# Side-chain preferences at a nanobody interface with a HAD family phosphatase

The target was a HAD family phosphatase from an Acidobacteriota bacterium, possibly one domain of a larger protein: MPLSGVVFDFDGVLADSEPLHLRAFQQALAPCHITLAANDYYERYLGFDDVGVFRAVARDGRWELTEATLAELVTVKGKRFDELAKQGAALFPGAADAVRRIAGWVPVAIASGALRAEIETLLSTTGLRRHFKTVVASGDTPRSKPSPDPYARAVDLLRPFTATAGLDPDGCFVAIEDSNWGIESALAAGLRCIGIAHTYPAETLRDAHLVLPSIDRLDIEQARQACEDP

The starting binder was a nanobody (VHH) of 121 residues: QVQLQESGGGLVQAGGSLRLSCTYSGQTDDILKFGWFRQAPGKERETVATIYASSGYTQYADAVKGRFTISRDNAKDTVYLEMNSLKPEDTAVYYCASRSWSYNPGDFDNWGQGTQVTVSS

Predicted complex (target, then binder):
């Protein structure tokens, strides 16, 4: 099936921002005297959005979390993340080049659980925004990953650009993901999927059609390979 | 809550075929995928095949590729497992399961009671 587009996850694929998210969560929780260990974050909480992380930490730690406190923690975490990001939020090595290479051949989009402001800020400051036809961010769909909604929306928004590029709007779309629930989201939406072993070991990403050790290894040939029969 | 009921198990000779059925009901709008699993005596339960509810994308364990086919009939609210070229090693209790959209990694959260498949040599 011919390649018609690529949809990137943001955190853990393009943005090396998960350590900053962890630090921001830890800083938001510190006044509550709650410790969030790095191992727990990466093993148990990485798949959630900000609201989900606080709820899951409270559940696991058996402390009471009111809706008012939850809203305050999300706000404080956001402020801490912004402060940390100003000090050096970075793309993974090779991420910018991978985007530029792929965007030269097919329309590209982002489908992410991250806040739109976080995505747009990094893309603007790194000069990558112009390469993306669309961004699907937290809150843009009724359900988040692993629901198919974010990837289904991203593909729908990419289809008009496929005809302009001389590509088949019903062709193959490829998701670039670092997590199993992101892979499930993509597969549920009918995309093919490449796993990037930035966050988790490659063996945990085996449901993807292809697994790469890092984003710098992604080129158009890998995206086309993911579209070939099993 | 999703309810799942398997049927179609039985005794068959090696090289034979069976079709398992799994009817589902209840809160089915939230289903991400269905799966068939099996558990032989003294062994851990293992994945046989899965099908994504909205895309129809399928995945198979290596041991059953080319012999088994998972499919879904939305009009009948039924998931099937077509089992061909059966081997004695396929003898197990077969379970149907579903996974809903959850915010945690991918455990199947609704299970049927199972149906026995016995393949005689």
């Amino acid at each position: 099936m011919p390649l018609s587009g690529v949809v990137f996850d943001f955190d853990g694929v393009l943005a090396d921002s998960e350590p900053l998210h962890l630090r921001a969560f830890q800083q938001a929780l510190a006044p509550c005297h709650i410790t969030l260990a790095a191992n727990d974050y990466y093993e148990r909480y990485l798949g959630f959005d900000d609201v989900g992380v606080f709820r899951a930490v409270a559940r696991d730690g058996r402390w009471e979390l009111t809706e008012a406190t939850l809203a305050e923690l999300v706000t404080v975490k956001g402020k801490r993340f912004d402060e940390l990001a100003k000090q050096g939020a970075a793309l993974f090595p090779g991420a910018a080049d991978a985007v530029r290479r792929i965007a030269g051949w097919v329309p590209v989009a982002i489908a992410s659980g991250a806040l739109r402001a976080e995505i747009e800020t990094l893309l603007s400051t790194t000069g990558l925004r112009r390469h993306f036809k669309t961004v699907v961010a937290s809150g843009d769909t009724p359900r988040s990953k692993p629901s198919p909604d974010p990837y289904a929306r991203a593909v729908d928004l990419l289809r008009p650009f496929t005809a302009t590029a001389g590509l088949d709007p019903d062709g193959c779309f490829v998701a670039i993901e670092d997590s199993n629930w992101g892979i499930e989201s993509a597969l549920a939406a009918g995309l093919r999927c490449i796993g990037i072993a930035h966050t988790y070991p490659a063996e945990t990403l085996r449901d993807a059609h292809l697994v790469l050790p890092s984003i710098d290894r992604l080129d158009i040939e890998q995206a086309r390979q993911a579209c070939e029969d099993p | 809550q999703v309810q799942l009921q398997e049927s179609g198990g039985g005794l068959v000779q090696a090289g034979g075929s069976l079709r398992l059925s799994c009817t589902y009901s209840g809160q089915t709008d939230d289903i991400l995928k269905f799966g068939w699993f099996r558990q032989a005596p003294g062994k851990e339960r293992e994945t046989v095949a899965t099908i994504y509810a909205s895309s129809g994308y399928t995945q198979y364990a290596d041991a059953v590729k080319g012999r088994f086919t998972i499919s879904r009939d939305n009009a009948k609210d039924t998931v099937y497992l077509e089992m061909n070229s059966l081997k004695p090693e396929d003898t197990a209790v077969y379970y149907c399961a579903s996974r809903s959209w959850s915010y945690n990694p991918g455990d199947f959260d609704n299970w049927g009671q199972g149906t026995q498949v016995t393949v005689s040599s």

The site comprised target helix residues R44, R59, P148, N180, W181, E184 and L187 to A189, with loop residues F48, R143, S144, P146, S147, G190, D207 and H209. Both chains are numbered sequentially, without an antibody numbering scheme. All structures and binding outcomes here were computed, not measured. Each variant was made from, and compared with, the best design so far, called the parent.

## 1. Positions 30 and 32

The first variant changed D to E at position 30 and L to F at position 32, both in CDR1. Binder D30 had no steady contact, while L32 lay against target P146 and E184. Predicted affinity decreased sharply, and no reliable binding pose emerged. The phenyl ring may have been too bulky, but the two mutations could not be separated.

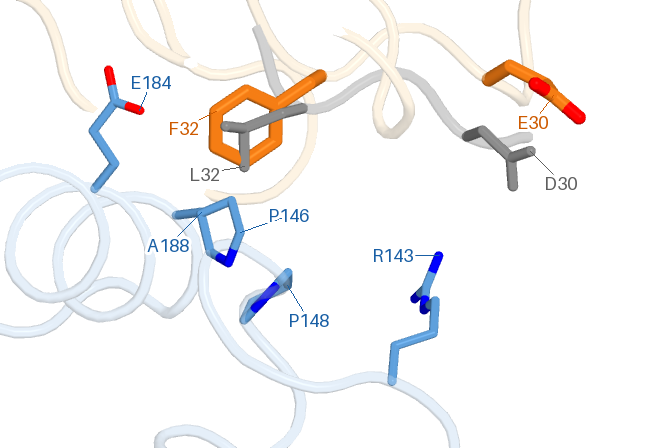
D to E at position 30 and L to F at position 32 near target P146 and E184, with old side chains gray, new ones orange and target residues blue. Each close-up shows one of several predicted models, with close polar atoms joined by dashes; only those that persist from model to model count as bonds in the text.

## 2. Positions 54 and 55

In CDR2, S became K at position 54 and R at position 55. Binder S54 only grazed target P148 and A188, whereas S55 rested on A188 and hydrogen-bonded to the backbone of L187 and A188. Computed binding went down steeply, leaving no dependable pose. Long, charged side chains plausibly fitted poorly so close to the target backbone.

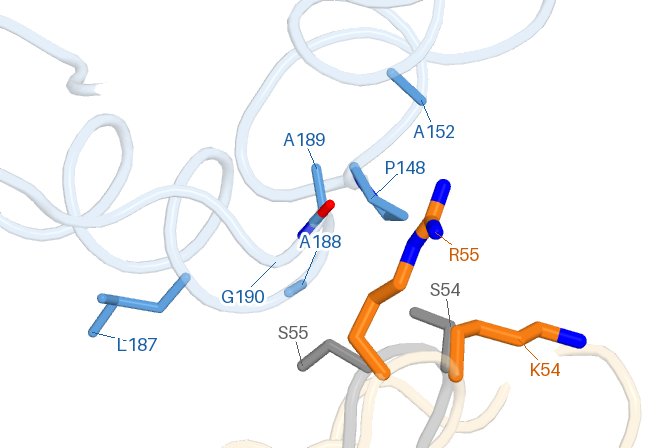
S to K at position 54 and S to R at position 55, with target P148, L187 and A188.

## 3. Positions 32 and 52

This variant combined L to F at position 32 with Y to F at position 52. Binder L32 touched target P146 and E184, and Y52, in CDR2, covered E184, L187 and A188. A large decrease in predicted affinity followed, and the complex could not be modelled with confidence. Both mutations bordered E184, so either might have disturbed its surroundings.

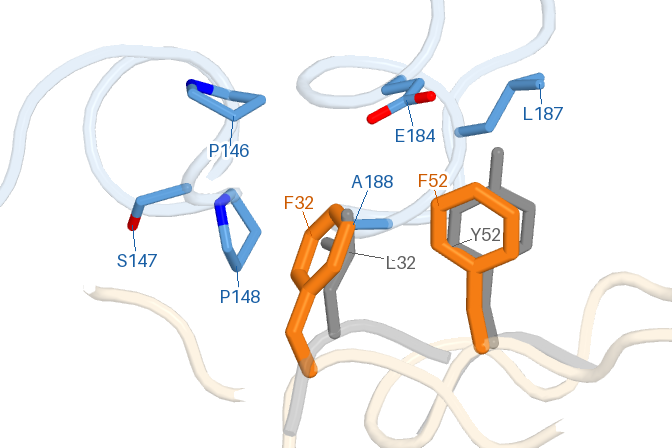
L to F at position 32 and Y to F at position 52, with target P146, E184, L187 and A188.

## 4. Position 52

Y to T at position 52 kept a hydroxyl but removed the ring lying across target E184, L187 and A188. Computed binding fell far below the parent's, with no trustworthy pose. Threonine was probably too short to cover this stretch of helix.

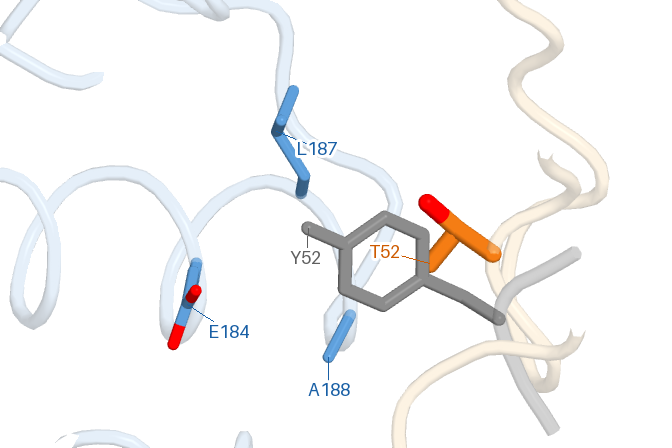
Y to T at position 52, with target E184, L187 and A188.

## 5. Position 54

S to R at position 54 replaced a serine that scarcely reached target P148 and A188. Predicted affinity decreased. The arginine nevertheless packed against P148 and formed a salt bridge with target D149. An exposed ion pair may not have repaid the cost of desolvating and ordering so long a side chain.

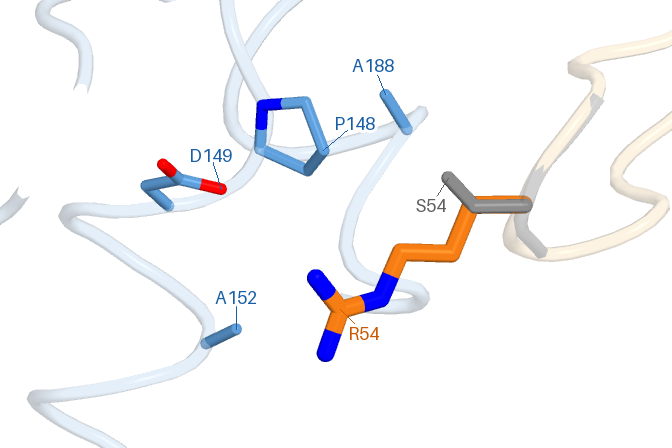
S to R at position 54, with target P148, D149 and A188.

## 6. Position 52

Y to F at position 52, now alone, removed the hydroxyl from the ring over target E184, L187 and A188. Computed binding went down. The phenylalanine kept the same partners, and binder W101 gained contact with target P146, so the contacts did not explain the loss. Variant 3 had fared much worse, suggesting that F32 added a penalty of its own.

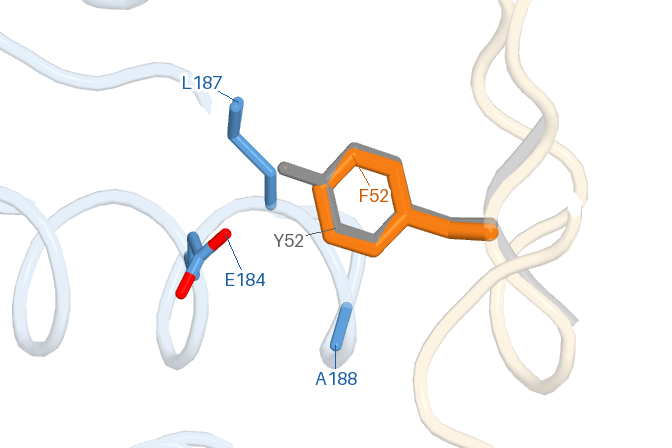
Y to F at position 52, with target E184, L187 and A188.

## 7. Positions 32 and 101

L to F at position 32 was paired with W to N at position 101, in CDR3. Binder L32 adjoined target P146 and E184, and W101 spread over R143, S147 and P148. Predicted affinity decreased greatly, and no credible pose was found. Losing the broad indole surface could have been costly, but F32 had accompanied large losses before.

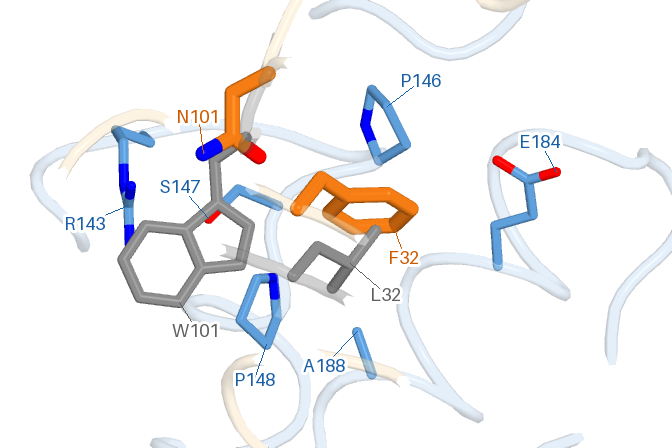
L to F at position 32 and W to N at position 101, with target R143, P146, S147, P148 and E184.

## 8. Positions 107 and 108

The mutations were D to E at position 107 and F to Y at position 108, where neither CDR3 residue had a steady target contact. Predicted affinity increased, and this variant became the parent. Binder E107 formed a salt bridge with target R44, while Y108 made no stable contact. Elsewhere, binder P105 gained contact with target N180, and Q59 lost its hydrogen bond to the target's D207 backbone. Glutamate's extra reach was a plausible cause, although it was not tested alone.

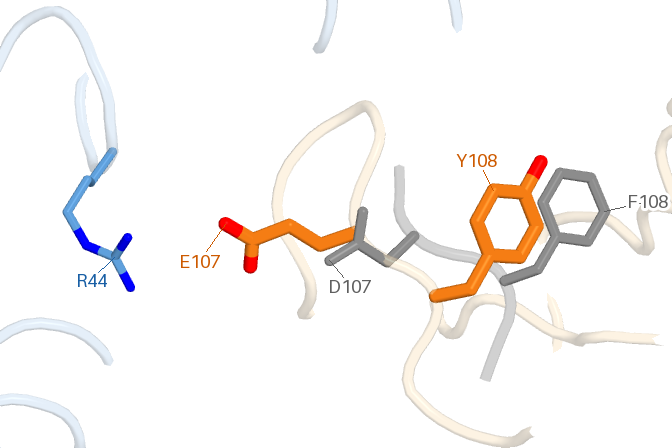
D to E at position 107 and F to Y at position 108, with target R44.

## 9. Position 33

K to N at position 33 replaced the CDR1 lysine that formed a salt bridge with target E184. Computed binding went down by a wide margin. The asparagine found no steady partner, and binder P105 lost contact with target N180. A short, neutral amide apparently could not substitute for lysine's reach and charge.

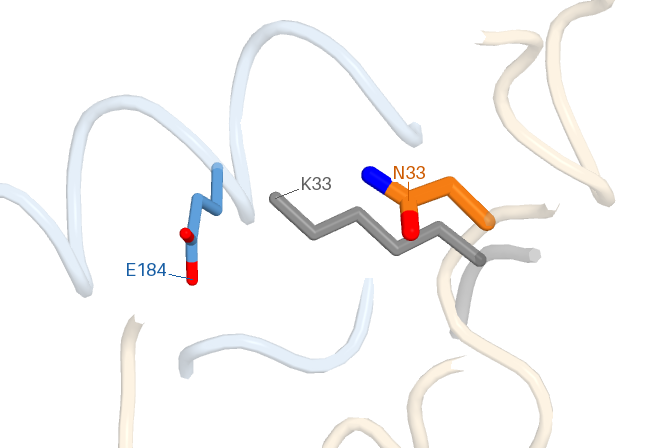
K to N at position 33, with target E184.

## 10. Position 105

P to L at position 105 altered a CDR3 residue seated against target N180, W181 and E184. The result was a decrease in predicted affinity. Leucine retained W181 but exchanged the other partners for G47, F48 and P146. Proline's compact ring probably suited the helix better, and may also have stiffened the loop.

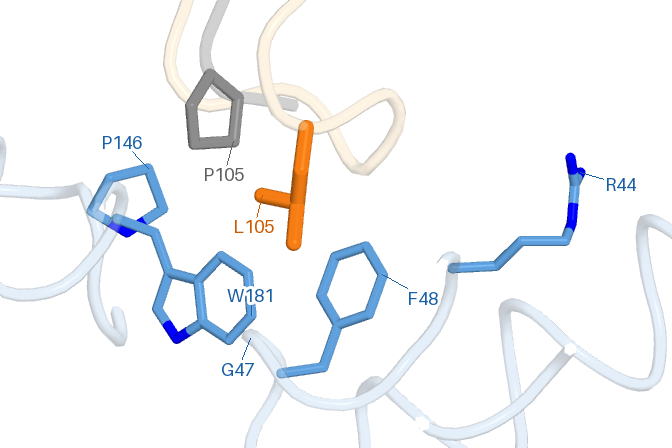
P to L at position 105, with the old binder laid onto the new pose beside target G47, F48, P146 and W181.

## 11. Positions 57 and 105

Y to W at position 57 accompanied P to L at position 105. Binder Y57, in CDR2, leaned on target L187 and H209, and P105 on N180, W181 and E184. Computed binding went down heavily. W57 kept the tyrosine's packing partners, and L105 shifted as before. The loss exceeded that from L105 alone, implicating the larger ring, though its contacts showed no reason.

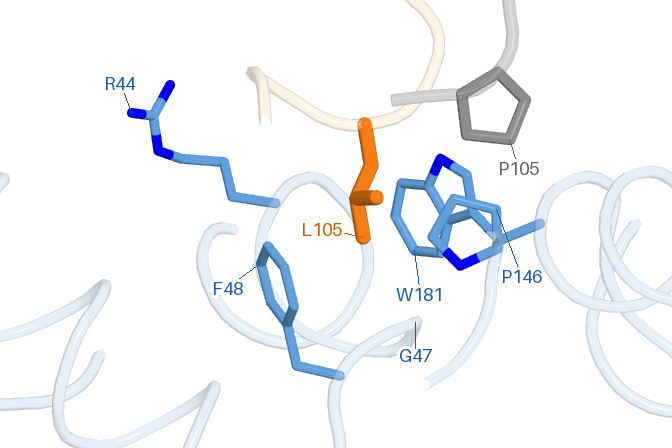
P to L at position 105, with the old binder overlaid on this variant's pose near target G47, F48, P146 and W181.

## 12. Position 103

Y to I at position 103 replaced a CDR3 ring that only brushed target F48 and R59. Computed binding went up, and the mutation was carried forward. Isoleucine made only marginal contact with F48 and P146, but binder N104 gained a hydrogen bond to the backbone of target R44. The benefit may have been indirect, with a smaller side chain letting the loop settle.

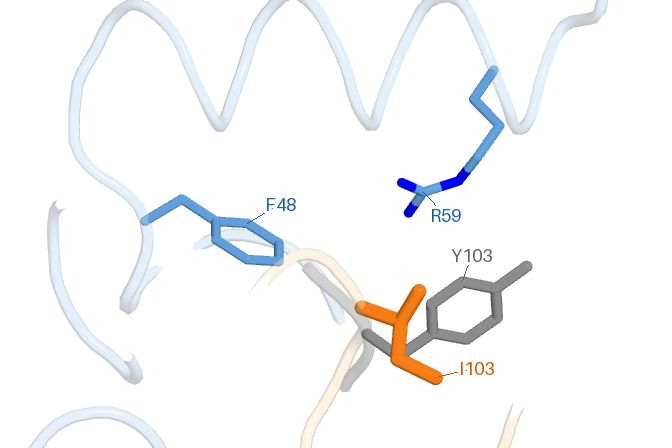
Y to I at position 103, with target F48 and R59.

## 13. Positions 99 and 104

Within CDR3, R became K at position 99 and N became P at position 104. Binder R99 formed a salt bridge with target E184, and N104 lay against R44 and hydrogen-bonded to its backbone. Predicted affinity increased, so both mutations entered the parent. K99 kept the salt bridge and added packing against E184, while P104 stayed against R44 without the hydrogen bond. A closer-fitting lysine, a stiffer loop or both could have been responsible.

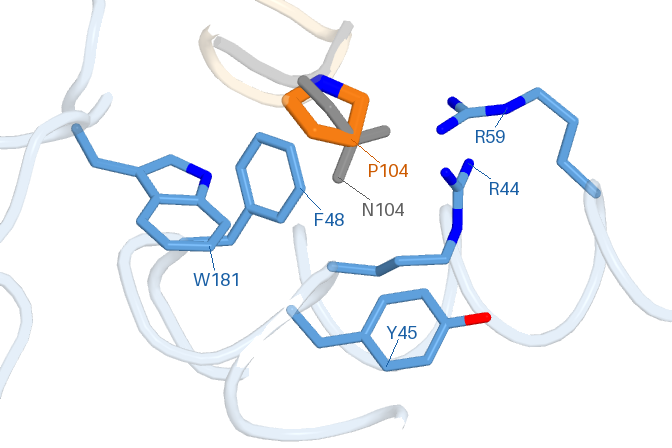
R to K at position 99 and N to P at position 104, shown around position 104 with target R44, F48 and W181.

## 14. Positions 32 and 55

This variant introduced L to Q at position 32 and S to T at position 55. Binder L32 contacted target P146 and E184, and S55 bonded to the backbone of L187 and A188. Predicted affinity decreased drastically, and the pose became uncertain. Either a polar amide beside P146 or an extra methyl beside A188 might have spoiled the fit.

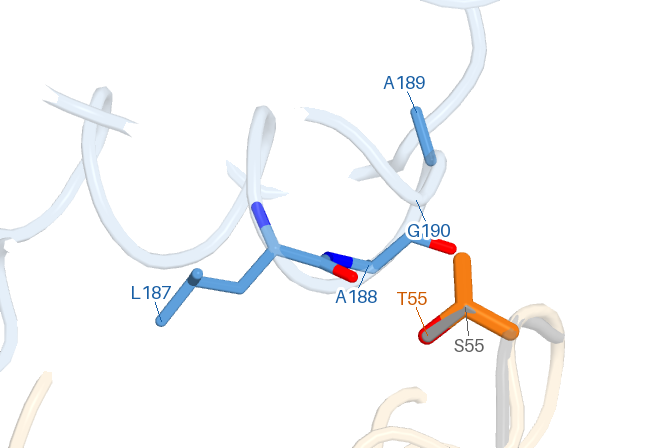
S to T at position 55, with the variant laid onto the parent's pose near target L187, A188 and A189.

## 15. Positions 54 and 100

S to I at position 54 was combined with S to G at position 100. Binder S54 skimmed target P148 and A188, and S100 had no lasting contact. Computed binding went down a long way. I54 hardly met A188, and G100 found no partner. Binder L32 moved from target P146 to A188 and S102 reached F48, while S55 lost its backbone hydrogen bond with A188 and K99 its packing on E184. Added bulk in CDR2 or flexibility in CDR3 may have unseated the interface.

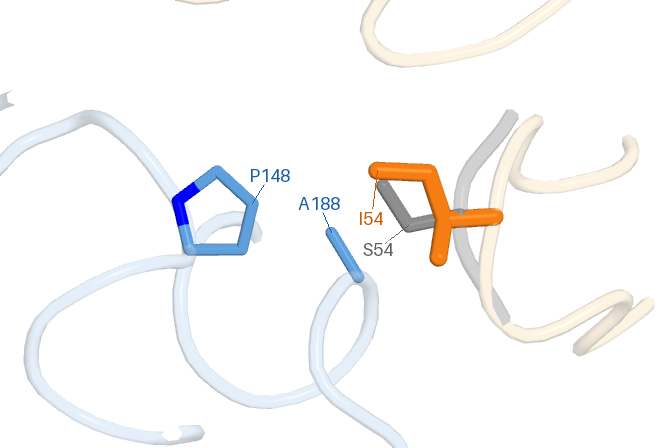
S to I at position 54, with target P148 and A188.

## 16. Position 104

P to Y at position 104 replaced the proline resting on target R44. Predicted affinity showed a large decrease. Tyrosine hydrogen-bonded to target R44 and D60 and packed against R44 and F48, but binder P105 lost contact with E184. The bulky ring may have gained its contacts by displacing the loop.

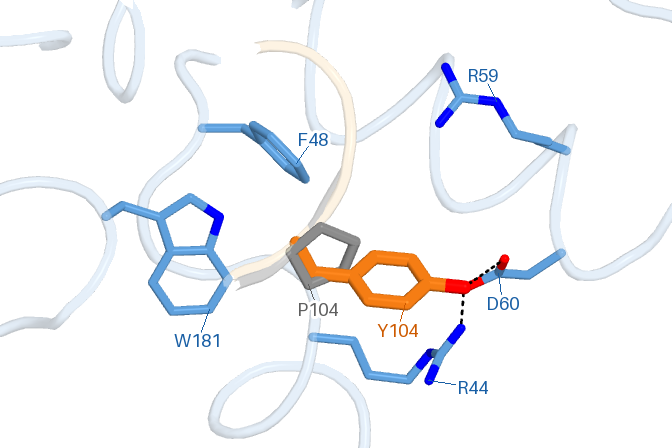
P to Y at position 104, with target R44, F48 and D60.

## 17. Position 103

I to L at position 103 exchanged isomers at a residue in slight contact with target F48, R59 and P146. Computed binding was essentially unchanged, and the parent was retained. Leucine grazed the same residues, suggesting that the branching pattern mattered little.

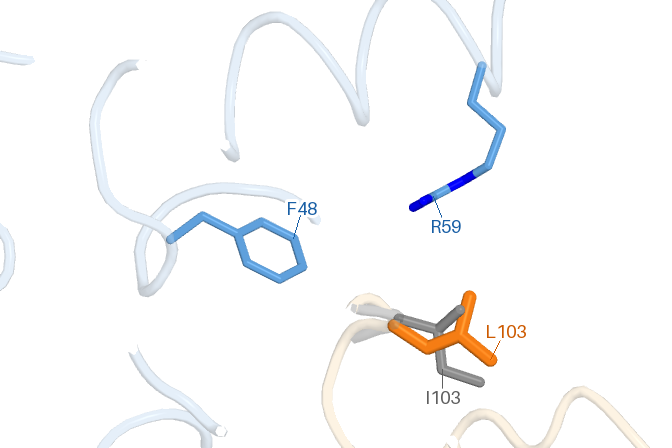
I to L at position 103, with target F48 and R59.

## The final design and the target's preferences

Variant 13 was the best overall, with a confidently modelled interface and predicted affinity far above that of the start. It carried R to K at position 99, Y to I at position 103, N to P at position 104, D to E at position 107 and F to Y at position 108, all in CDR3.

Its sequence was: QVQLQESGGGLVQAGGSLRLSCTYSGQTDDILKFGWFRQAPGKERETVATIYASSGYTQYADAVKGRFTISRDNAKDTVYLEMNSLKPEDTAVYYCASKSWSIPPGEYDNWGQGTQVTVSS

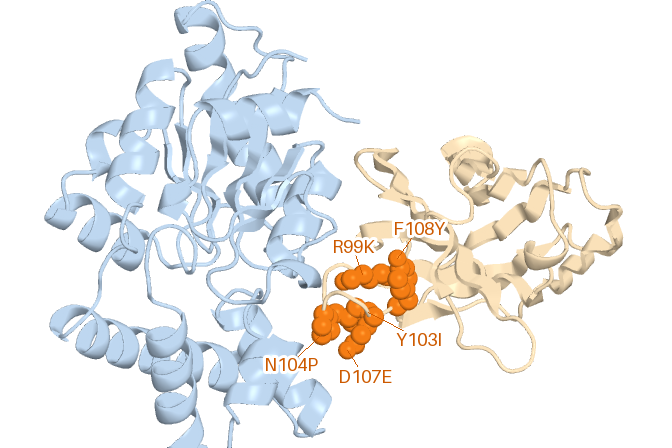
The final complex, with the target pale blue, the binder pale orange and side chains that differ from the start as orange spheres.

The predictions favored positive charge around target E184, supplied by binder K33 and K99, and a glutamate at position 107 long enough to reach target R44. Along the helix bearing L187 and A188, they favored tyrosine at binder positions 52 and 57 and small serines at 54 and 55. L32 and W101 covered the target stretch from R143 to S147. In CDR3, the favored pattern was isoleucine or leucine at 103, followed by prolines against target R44 and W181. Support for the choices at 32, 55, 57, 99, 101, 104 and 107 came partly or wholly from paired mutations.

The predictions disfavored removing the charge at binder position 33, losing the ring or hydroxyl at 52, and placing larger side chains at 54, 104 or 105. Every variant altering L32 or S55 also lost its reliable pose. Extra contacts, even a salt bridge, did not in themselves raise computed binding.